Designing a minibinder against an archaeal DUF302 protein

The target is a DUF302 domain-containing protein from a Thermoprotei archaeon.

Target sequence: MSIKEYGRILGKIHFTIVLEPEHIGEFKERIVETVENAGLKAYVRADGYAIMQNEMVGALGLPHVRLGIVEDKVMVWIRDPHKLDGELIEKAGLGVEEYVMQILNVTRALLDAFNLYREKAKAIYIEYPIFNY

Starting binder: MKLRTLKLKLTKDQFSYKQIKYGILLTFIESSEEFFKEGGKSGEFSKEFKEKLKKLKEAIGISRDEHLKEIEKLEKEQ

Structure prediction before any mutation:
């Protein structure tokens, strides 16, 4: 599998928690705290947050984690993986292994946050690729 | 190897943190293993990194068969 295909697999990971309105603000604050405790930065955008290792990751269009809030839904996904490229990762000042591990660690930490709020969820949507035998 | 996108809508009682964490980690590990096996451009993943991923998988304490069985159950409940 090419590095481009590998990046596409990562970018299909998407999970959403549906919460009552009174829990949205609290959960949002928890998510930002979780991300920053993991050593990443949350950059504010019109459609939510971009969570990445550094500003160069965003500038080069490399995949990074997105957090979006629409009504009663808090959504997490990995941004478009079409630019996952070893040369671009190096230009961002990162090792490929370090980059991949950071995405994994943020994904796991965000799942921890979802689990913490599970009892308050109206629904949880999970999307990821699996091998079909 | 065939990949498909799993999509689940879960109630709080159907959500298993351990199972979902395993499934996502398995996706990372198996895609990385296939990448190295086929000689991808980032075939620079070290033996140390691959072993680290394997240890993360083992620490969850779920077998692949257990996971796929639970996923099949959840899909039937959709």
């Amino acid at each position: 599998m090419s590095i481009k295909e590998y990046g596409r697999i990562l970018g299909k990971i998407h999970f959403t928690i549906v919460l009552e309105p009174e829990h949205i603000g609290e959960f949002k604050e928890r998510i930002v705290e979780t991300v920053e405790n993991a050593g990443l930065k949350a950059y504010v955008r019109a459609d939510g947050y971009a969570i990445m290792q550094n500003e160069m990751v965003g500038a080069l269009g490399l995949p990074h984690v997105r957090l979006g809030i629409v009504e009663d839904k808090v959504m997490v996904w990995i941004r478009d993986p079409h630019k996952l490229d070893g040369e671009l990762i190096e230009k961002a000042g990162l090792g490929v292994e370090e980059y991949v591990m950071q995405i994994l660690n943020v994904t796991r930490a965000l799942l921890d946050a979802f689990n913490l709020y599970r009892e308050k969820a109206k629904a949880i949507y999970i999307e990821y690729p699996i091998f079909n035998y | 190897m065939k990949l498909r996108t799993l999509k689940l809508k879960l109630t709080k009682d159907q959500f298993s943190y351990k199972q979902i964490k395993y499934g996502i980690l398995l996706t990372f590990i198996e895609s990385s293993e296939e990448f190295f096996k086929e000689g991808g451009k980032s075939g620079e993943f070290s033996k140390e990194f691959k072993e680290k991923l394997k240890k993360l998988k083992e620490a969850i304490g779920i077998s692949r068969d257990e996971h796929l069985k639970e996923i099949e159950k959840l899909e039937k409940e959709q």

Every structure here is a prediction, and every binding outcome is inferred from those predictions, never measured.

Step 1. The binder mutations Glu44→Arg and Leu53→Thr are predicted to be tolerated. Arg44 grazes target Glu97, where the glutamate had no stable partner, while Thr53 gives up the leucine's faint contact with target Met101 and Leu104. Both positions seem peripheral, and the starting design remains the template.

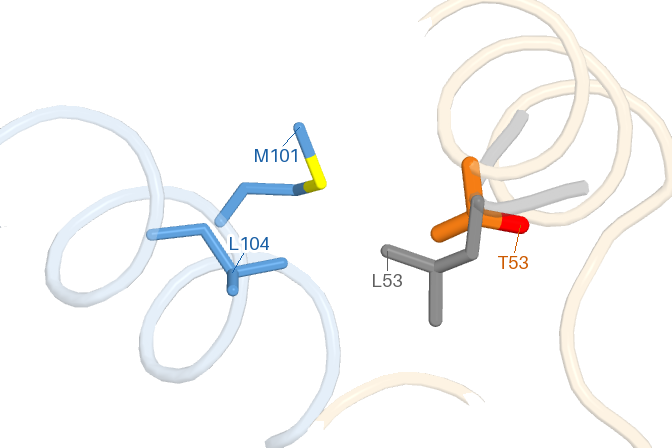
Leu53→Thr beside target Met101 and Leu104, with the old side chain in gray, the new one in orange and target residues in blue. In every panel, a dashed line is a polar contact in that particular model; the text follows the consensus of the predictions, so the two can differ.

Step 2. Phe15→Met with Ile24→Thr is inferior by the score. Binder Phe15 lay against target Asn115, Arg118 and Ile124; methionine makes only a backbone hydrogen bond to Arg118. Ile24 touched target Ile13, Thr107, Leu111 and Tyr128, of which the smaller, polar threonine keeps just Leu111. Either loss of packing could be responsible, and the pair is dropped.

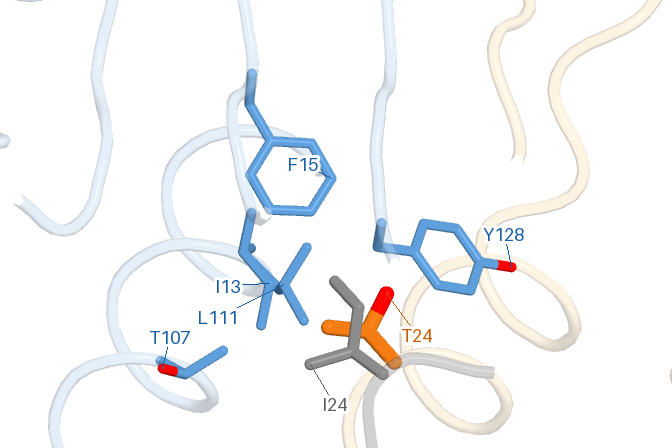
Ile24→Thr among target Ile13, Phe15, Thr107, Leu111 and Tyr128.

Step 3. Leu8→Gly and Glu38→Ala together are predicted to be severely damaging and are discarded. Gly8 retains the backbone hydrogen bond to target Ile126, but glycine's flexibility may weaken the binder strand that pairs with the target here. Ala38 still touches target Met1 but loses the glutamate's hydrogen bond to its backbone. The two effects cannot be separated.

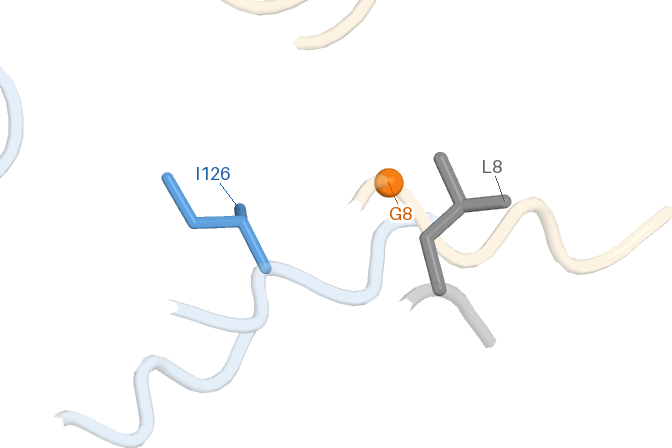
Leu8→Gly next to target Ile126.

Step 4. Lys7→Arg leaves the score essentially unchanged. Both side chains rest on target Glu127, and arginine adds a salt bridge. An ion pair may earn little when it has to compete with water, and the template keeps its lysine.

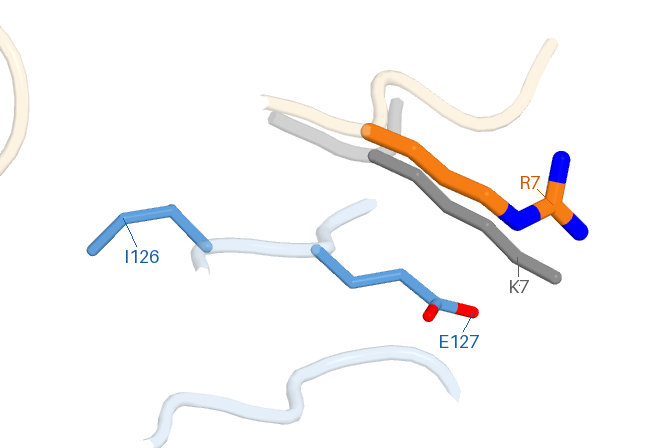
Lys7→Arg with target Ile126 and Glu127.

Step 5. Leu56→Lys is superior by the score and becomes the new template. Lysine lies against target Met101 as leucine did, which its long hydrocarbon stem allows. Elsewhere, binder Met1 and Glu30 pick up contacts with target Tyr133, while Ser32 loses a hydrogen bond to target Tyr6. A charged tip may suit a partly exposed site, though the local contacts do not explain the gain.

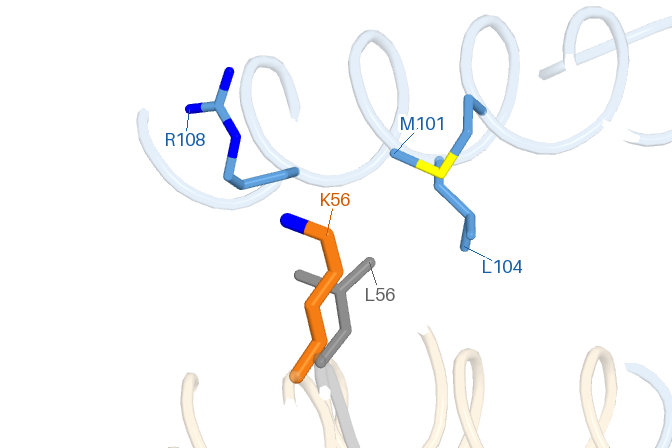
Leu56→Lys near target Met101, Leu104 and Arg108.

Step 6. Combining Arg4→Tyr with Tyr17→Phe is predicted to be highly damaging, so neither is kept. Tyr4 reproduces the arginine's contacts with target Ile130 and Asn132. Phe17, lacking a hydroxyl, loses the hydrogen bond to target Asp112 and reaches Phe114 instead. Meanwhile, binder Phe15 comes away from target Asn115, Arg118 and Ile124. The two rings may be competing for space, although Tyr4 could share the blame.

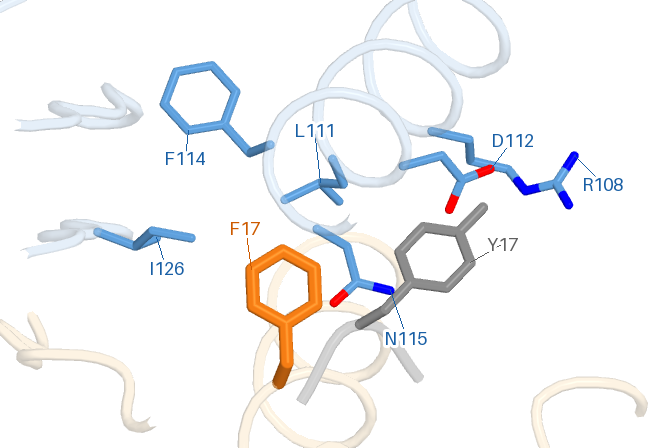
Tyr17→Phe with target Arg108, Leu111, Asp112, Phe114, Asn115 and Ile126.

Step 7. Leu53→Met is predicted to be tolerated. Leucine sat against target Met101, whereas methionine only brushes Met101 and Leu104. As in step 1, this position seems to contribute little, and the template stands.

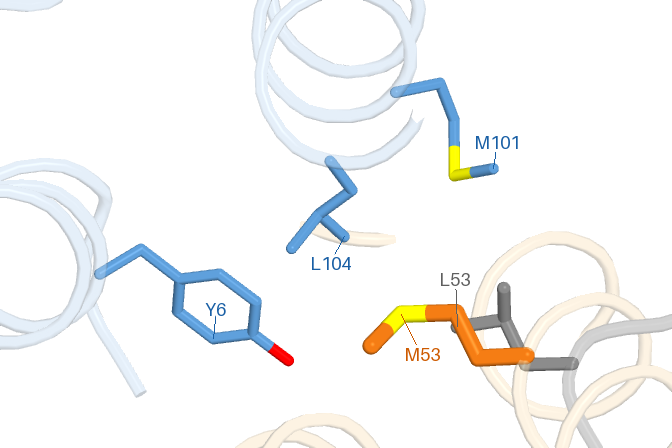
Leu53→Met near target Tyr6, Met101 and Leu104.

Step 8. The pair Phe15→Val and Arg64→Ala proves inferior by the score and is set aside. Short valine holds none of the ring's contacts with target Asn115, Arg118, Ile124 and Ile126. Position 64 trades target Tyr133 for Ile130 and Phe131. The echo of step 2 suggests that binder position 15 needs its ring, but both steps include a second mutation.

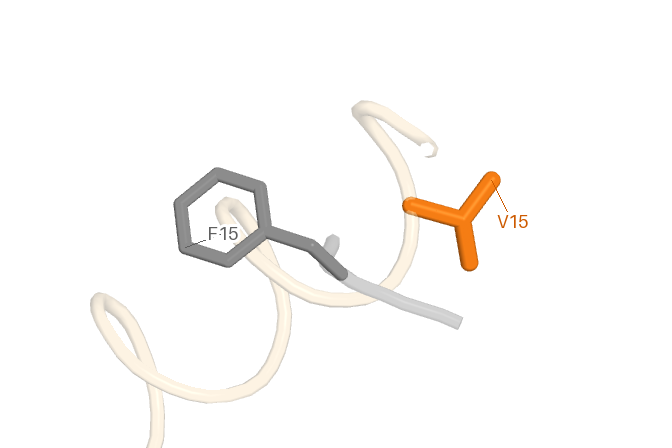
Phe15→Val, with the old binder laid onto the new pose and no target residue close enough to be drawn.

Step 9. With Ser31→Tyr, the prediction is neutral. Tyrosine keeps the serine's contacts with target Tyr6, Ile9 and Phe131, and also reaches Glu5, hydrogen bonding to its backbone. Binder Phe28 loses touch with target Ile13, however, and Tyr17 with target Asn115. There is apparently room for a ring but no net reward, so serine stays.

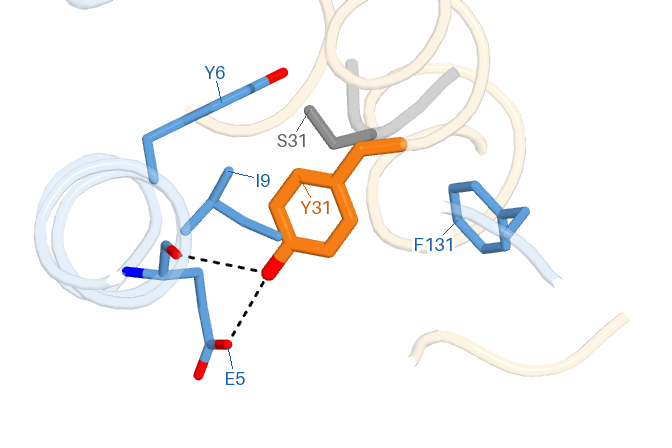
Ser31→Tyr with target Glu5, Tyr6, Ile9 and Phe131.

Step 10. Phe35→Met is predicted to be tolerated and leaves the template as it is. Phenylalanine touched target Met1 and Ser2, while methionine touches only Met1. Chain ends are often mobile, which may make packing here less valuable.

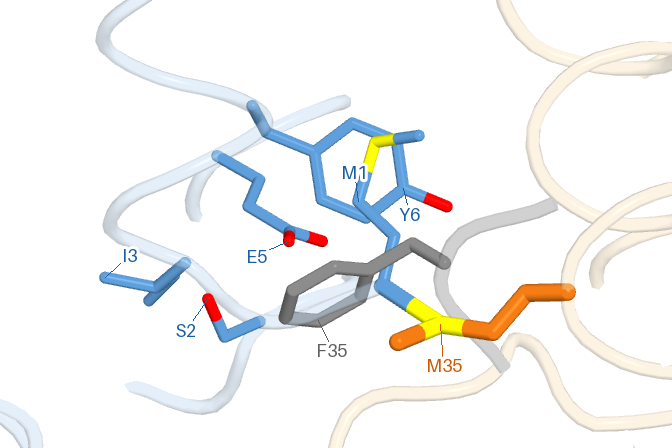
Phe35→Met beside target Met1, Ser2, Ile3, Glu5 and Tyr6.

Step 11. Tyr17→Trp plus Thr27→Trp is far inferior by the score and is not retained. Trp17 exchanges the hydrogen bond to target Asp112 for one to Asn115 and spreads onto Phe114, Arg118 and Ile124. Trp27 adds target Ile13, Pro81 and Tyr128 but loses the threonine's hydrogen bond to the Pro129 backbone. The salt bridge from binder Lys12 to target Glu119 also disappears. These bulky rings may gain contacts by disturbing the fit around them.

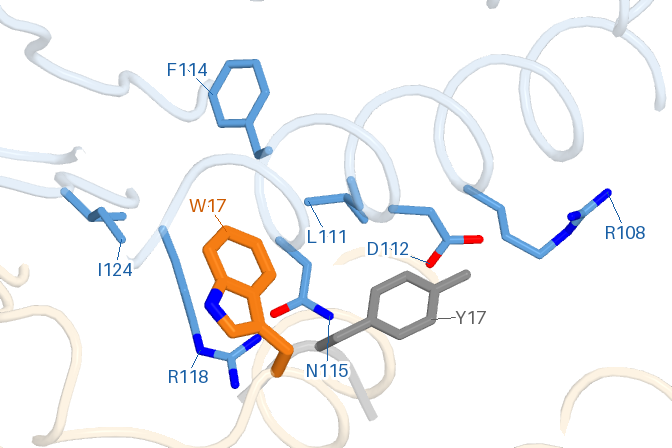
Tyr17→Trp with target Arg108, Leu111, Asp112, Phe114, Asn115, Arg118 and Ile124.

Step 12. Phe28→Met is predicted to be damaging. The ring occupies a hydrophobic pocket formed by target Leu10, Ile13, Val100, Ile103 and Leu104. Methionine reaches most of these, swapping Val100 for Thr107, but a thin, flexible chain probably fills the space less well than a rigid ring. The template keeps Phe28.

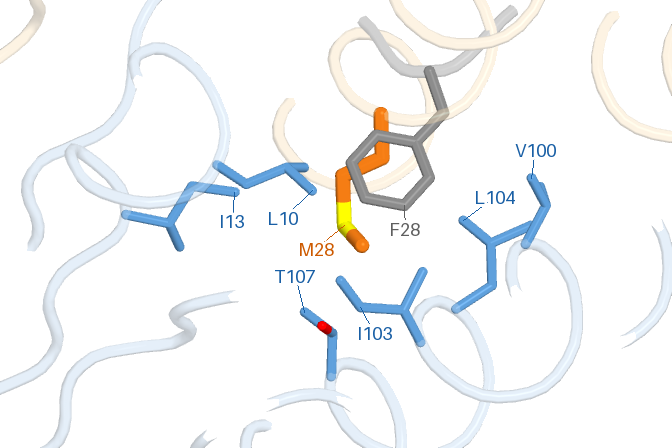
Phe28→Met among target Leu10, Ile13, Val100, Ile103, Leu104 and Thr107.

Step 13. Phe45→Tyr comes out inferior by the score and is dropped. In this binder loop, phenylalanine nestles against target Tyr6, Val96, Glu97 and Val100, but tyrosine retains only Glu97. The added hydroxyl presumably fits poorly in such a snug, largely nonpolar spot.

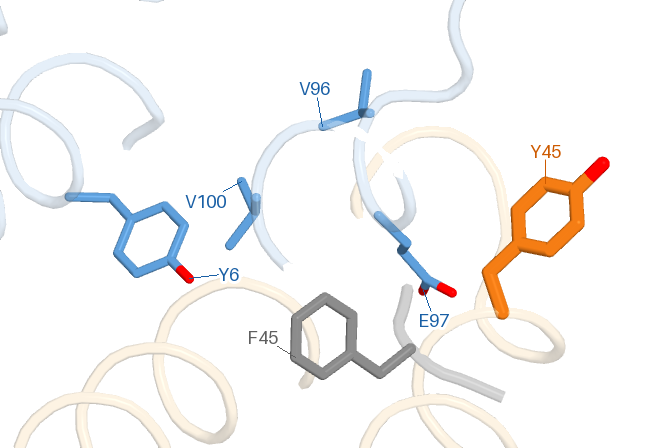
Phe45→Tyr with target Tyr6, Val96, Glu97 and Val100.

Step 14. Together, Lys7→Arg and Phe49→Lys are predicted to be damaging and are not carried forward. Arg7 again forms a salt bridge with target Glu127, and Lys49 forms one with Glu97 while losing the ring's packing on Val100 and Met101. Since Arg7 alone was neutral on the earlier template, Lys49 is the likelier cause. An ion pair seems a poor substitute for this hydrophobic cover.

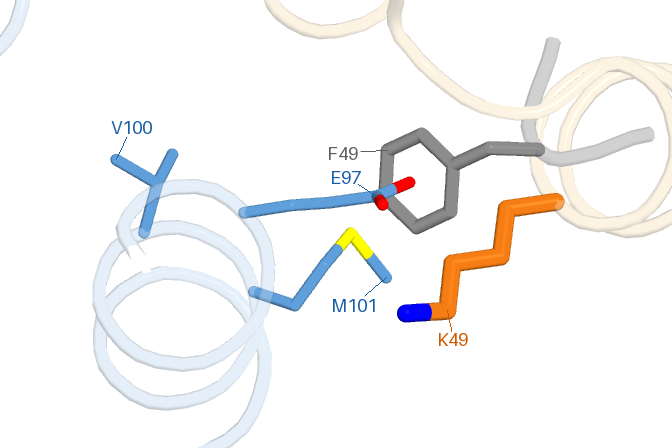
Phe49→Lys with target Glu97, Val100 and Met101.

Step 15. Phe35→Ser makes no appreciable difference to the score. Serine loses target Ser2 but still touches Met1 and hydrogen bonds to its backbone. With methionine also accepted, this position appears not to need a ring. The template is unchanged.

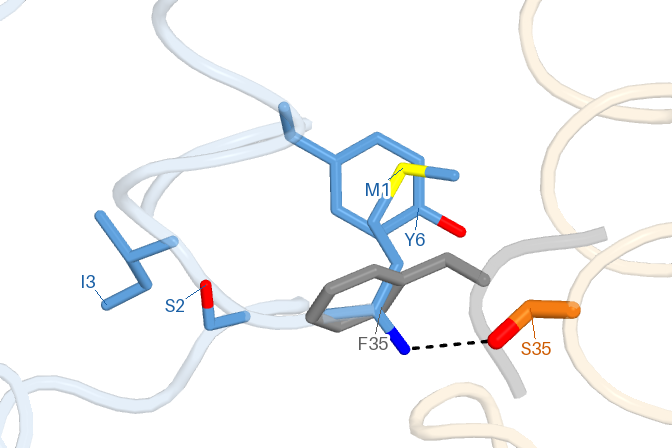
Phe35→Ser beside target Met1, Ser2, Ile3 and Tyr6.

Step 16. Lys9→Glu is predicted to be damaging, so lysine stays. Both residues lie against target Tyr125, and glutamate even adds a hydrogen bond to it. Binder Phe49 loses target Val100, but the contacts offer no clear explanation. A negative charge may be unwelcome beside a target strand that also carries Glu127.

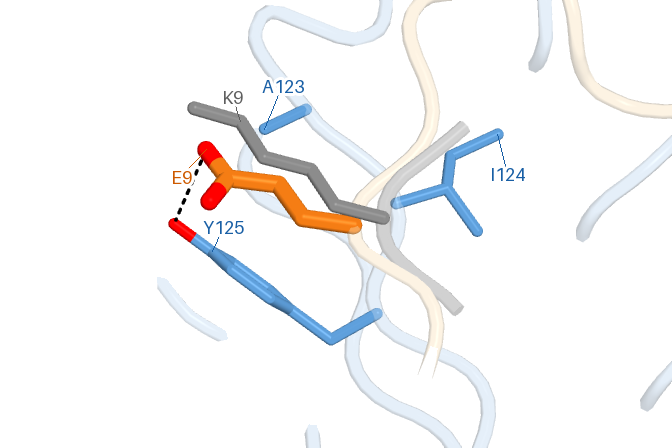
Lys9→Glu alongside target Ala123, Ile124 and Tyr125.

Step 17. On its own, Tyr17→Trp is inferior by the score and is discarded. Tryptophan keeps target Leu111 and Asn115, loses Asp112, and extends to Phe114, Ile124 and Ile126. Binder Phe15 in turn loses target Asn115 and Ile124. As in step 6, a ring that moves toward target Phe114 seems to crowd out its neighbor.

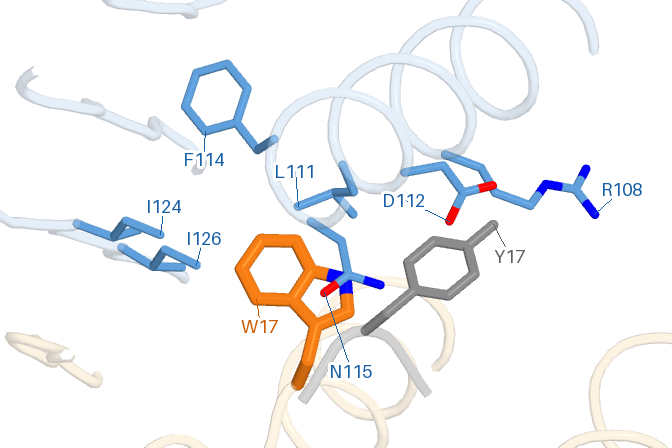
Tyr17→Trp with target Arg108, Leu111, Asp112, Phe114, Asn115, Ile124 and Ile126.

Step 18. Tyr17→Pro with Lys21→Tyr is predicted to be advantageous, and both enter the template. Compact proline, often comfortable at the start of a helix, keeps target Leu111 and Asn115 without displacing binder Phe15. The hydrogen bond to target Asp112 is lost, so it appears dispensable. Where Lys21 only skimmed target Leu111, Tyr21 lies against Leu104 and Arg108 and hydrogen bonds to the Leu104 backbone. Binder Lys56 also gains a hydrogen bond to target Asn105. Moving the ring one helical turn along may improve the fit, but neither mutation can be credited alone.

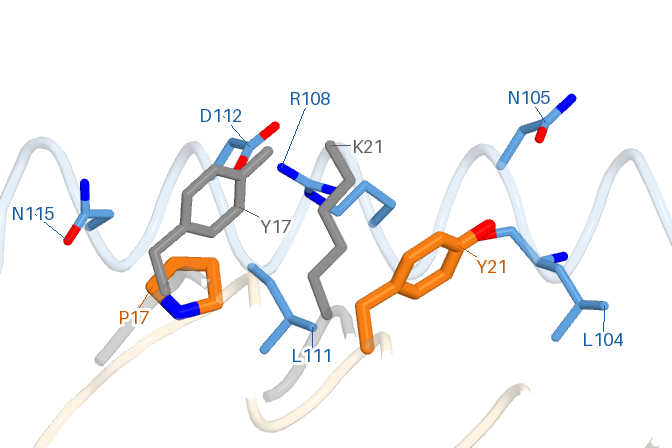
Tyr17→Pro and Lys21→Tyr with target Leu104, Asn105, Arg108, Leu111, Asp112 and Asn115.

Step 19. Ile20→Met is predicted to be tolerated. Isoleucine touches target Phe15, Leu111, Ile126 and Tyr128, while methionine keeps Leu111 and Ile126. Another hydrophobic side chain seems adequate here, but without a gain the template retains isoleucine.

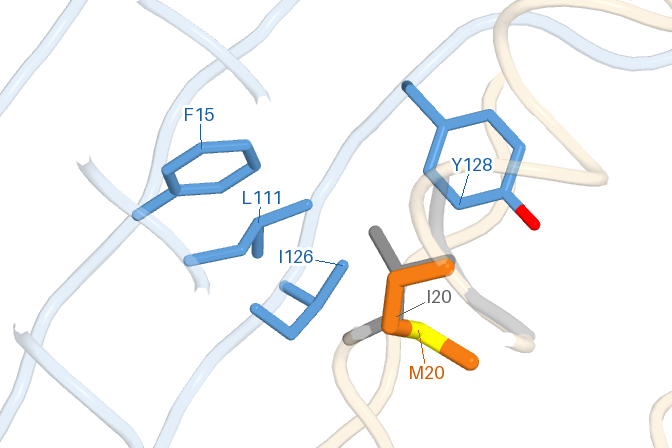
Ile20→Met among target Phe15, Leu111, Ile126 and Tyr128.

The best design is the template from step 18, carrying Tyr17→Pro, Lys21→Tyr and Leu56→Lys. It is far superior to the starting binder by the score, and its interface is predicted with confidence.

Final binder: MKLRTLKLKLTKDQFSPKQIYYGILLTFIESSEEFFKEGGKSGEFSKEFKEKLKKKKEAIGISRDEHLKEIEKLEKEQ

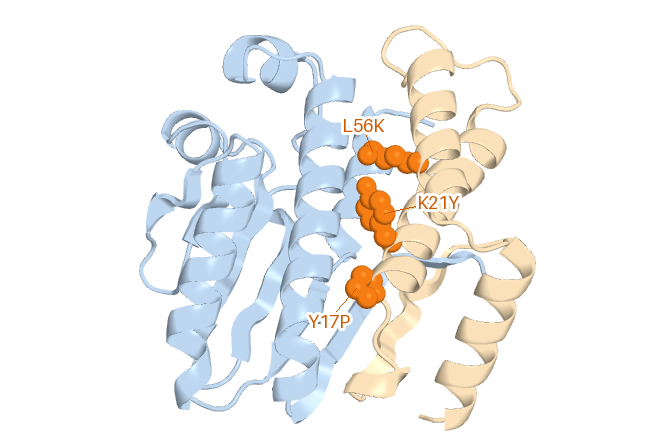
The final complex, with the target in pale blue, the binder in pale orange and side chains that differ from the start as orange spheres.

The predictions favor a binder that pairs a strand with the target and covers the neighboring helices with well-fitted hydrophobic side chains. Binder residues 2, 4, 6, 8 and 10 make backbone hydrogen bonds to target Asn132, Ile130, Tyr128, Ile126 and Ile124. Along this strand, avoid glutamate at 9 and probably glycine at 8.

Phenylalanine is preferred at binder position 28 near target Leu10 and Leu104, and at 45 against Tyr6, Val96 and Val100. Paired mutations suggest the same at 49 over target Val100 and Met101 and at 15 beside Asn115, Arg118 and Ile124, with hydrophobic residues at 20 and 24. The models also favor proline at 17 combined with tyrosine at 21, and lysine at 56 by target Met101 and Asn105.

Binder positions 31, 35 and 53 appear permissive. The changes to avoid are tryptophan at 17, a hydroxyl on the ring at 45, and giving up hydrophobic packing for a salt bridge.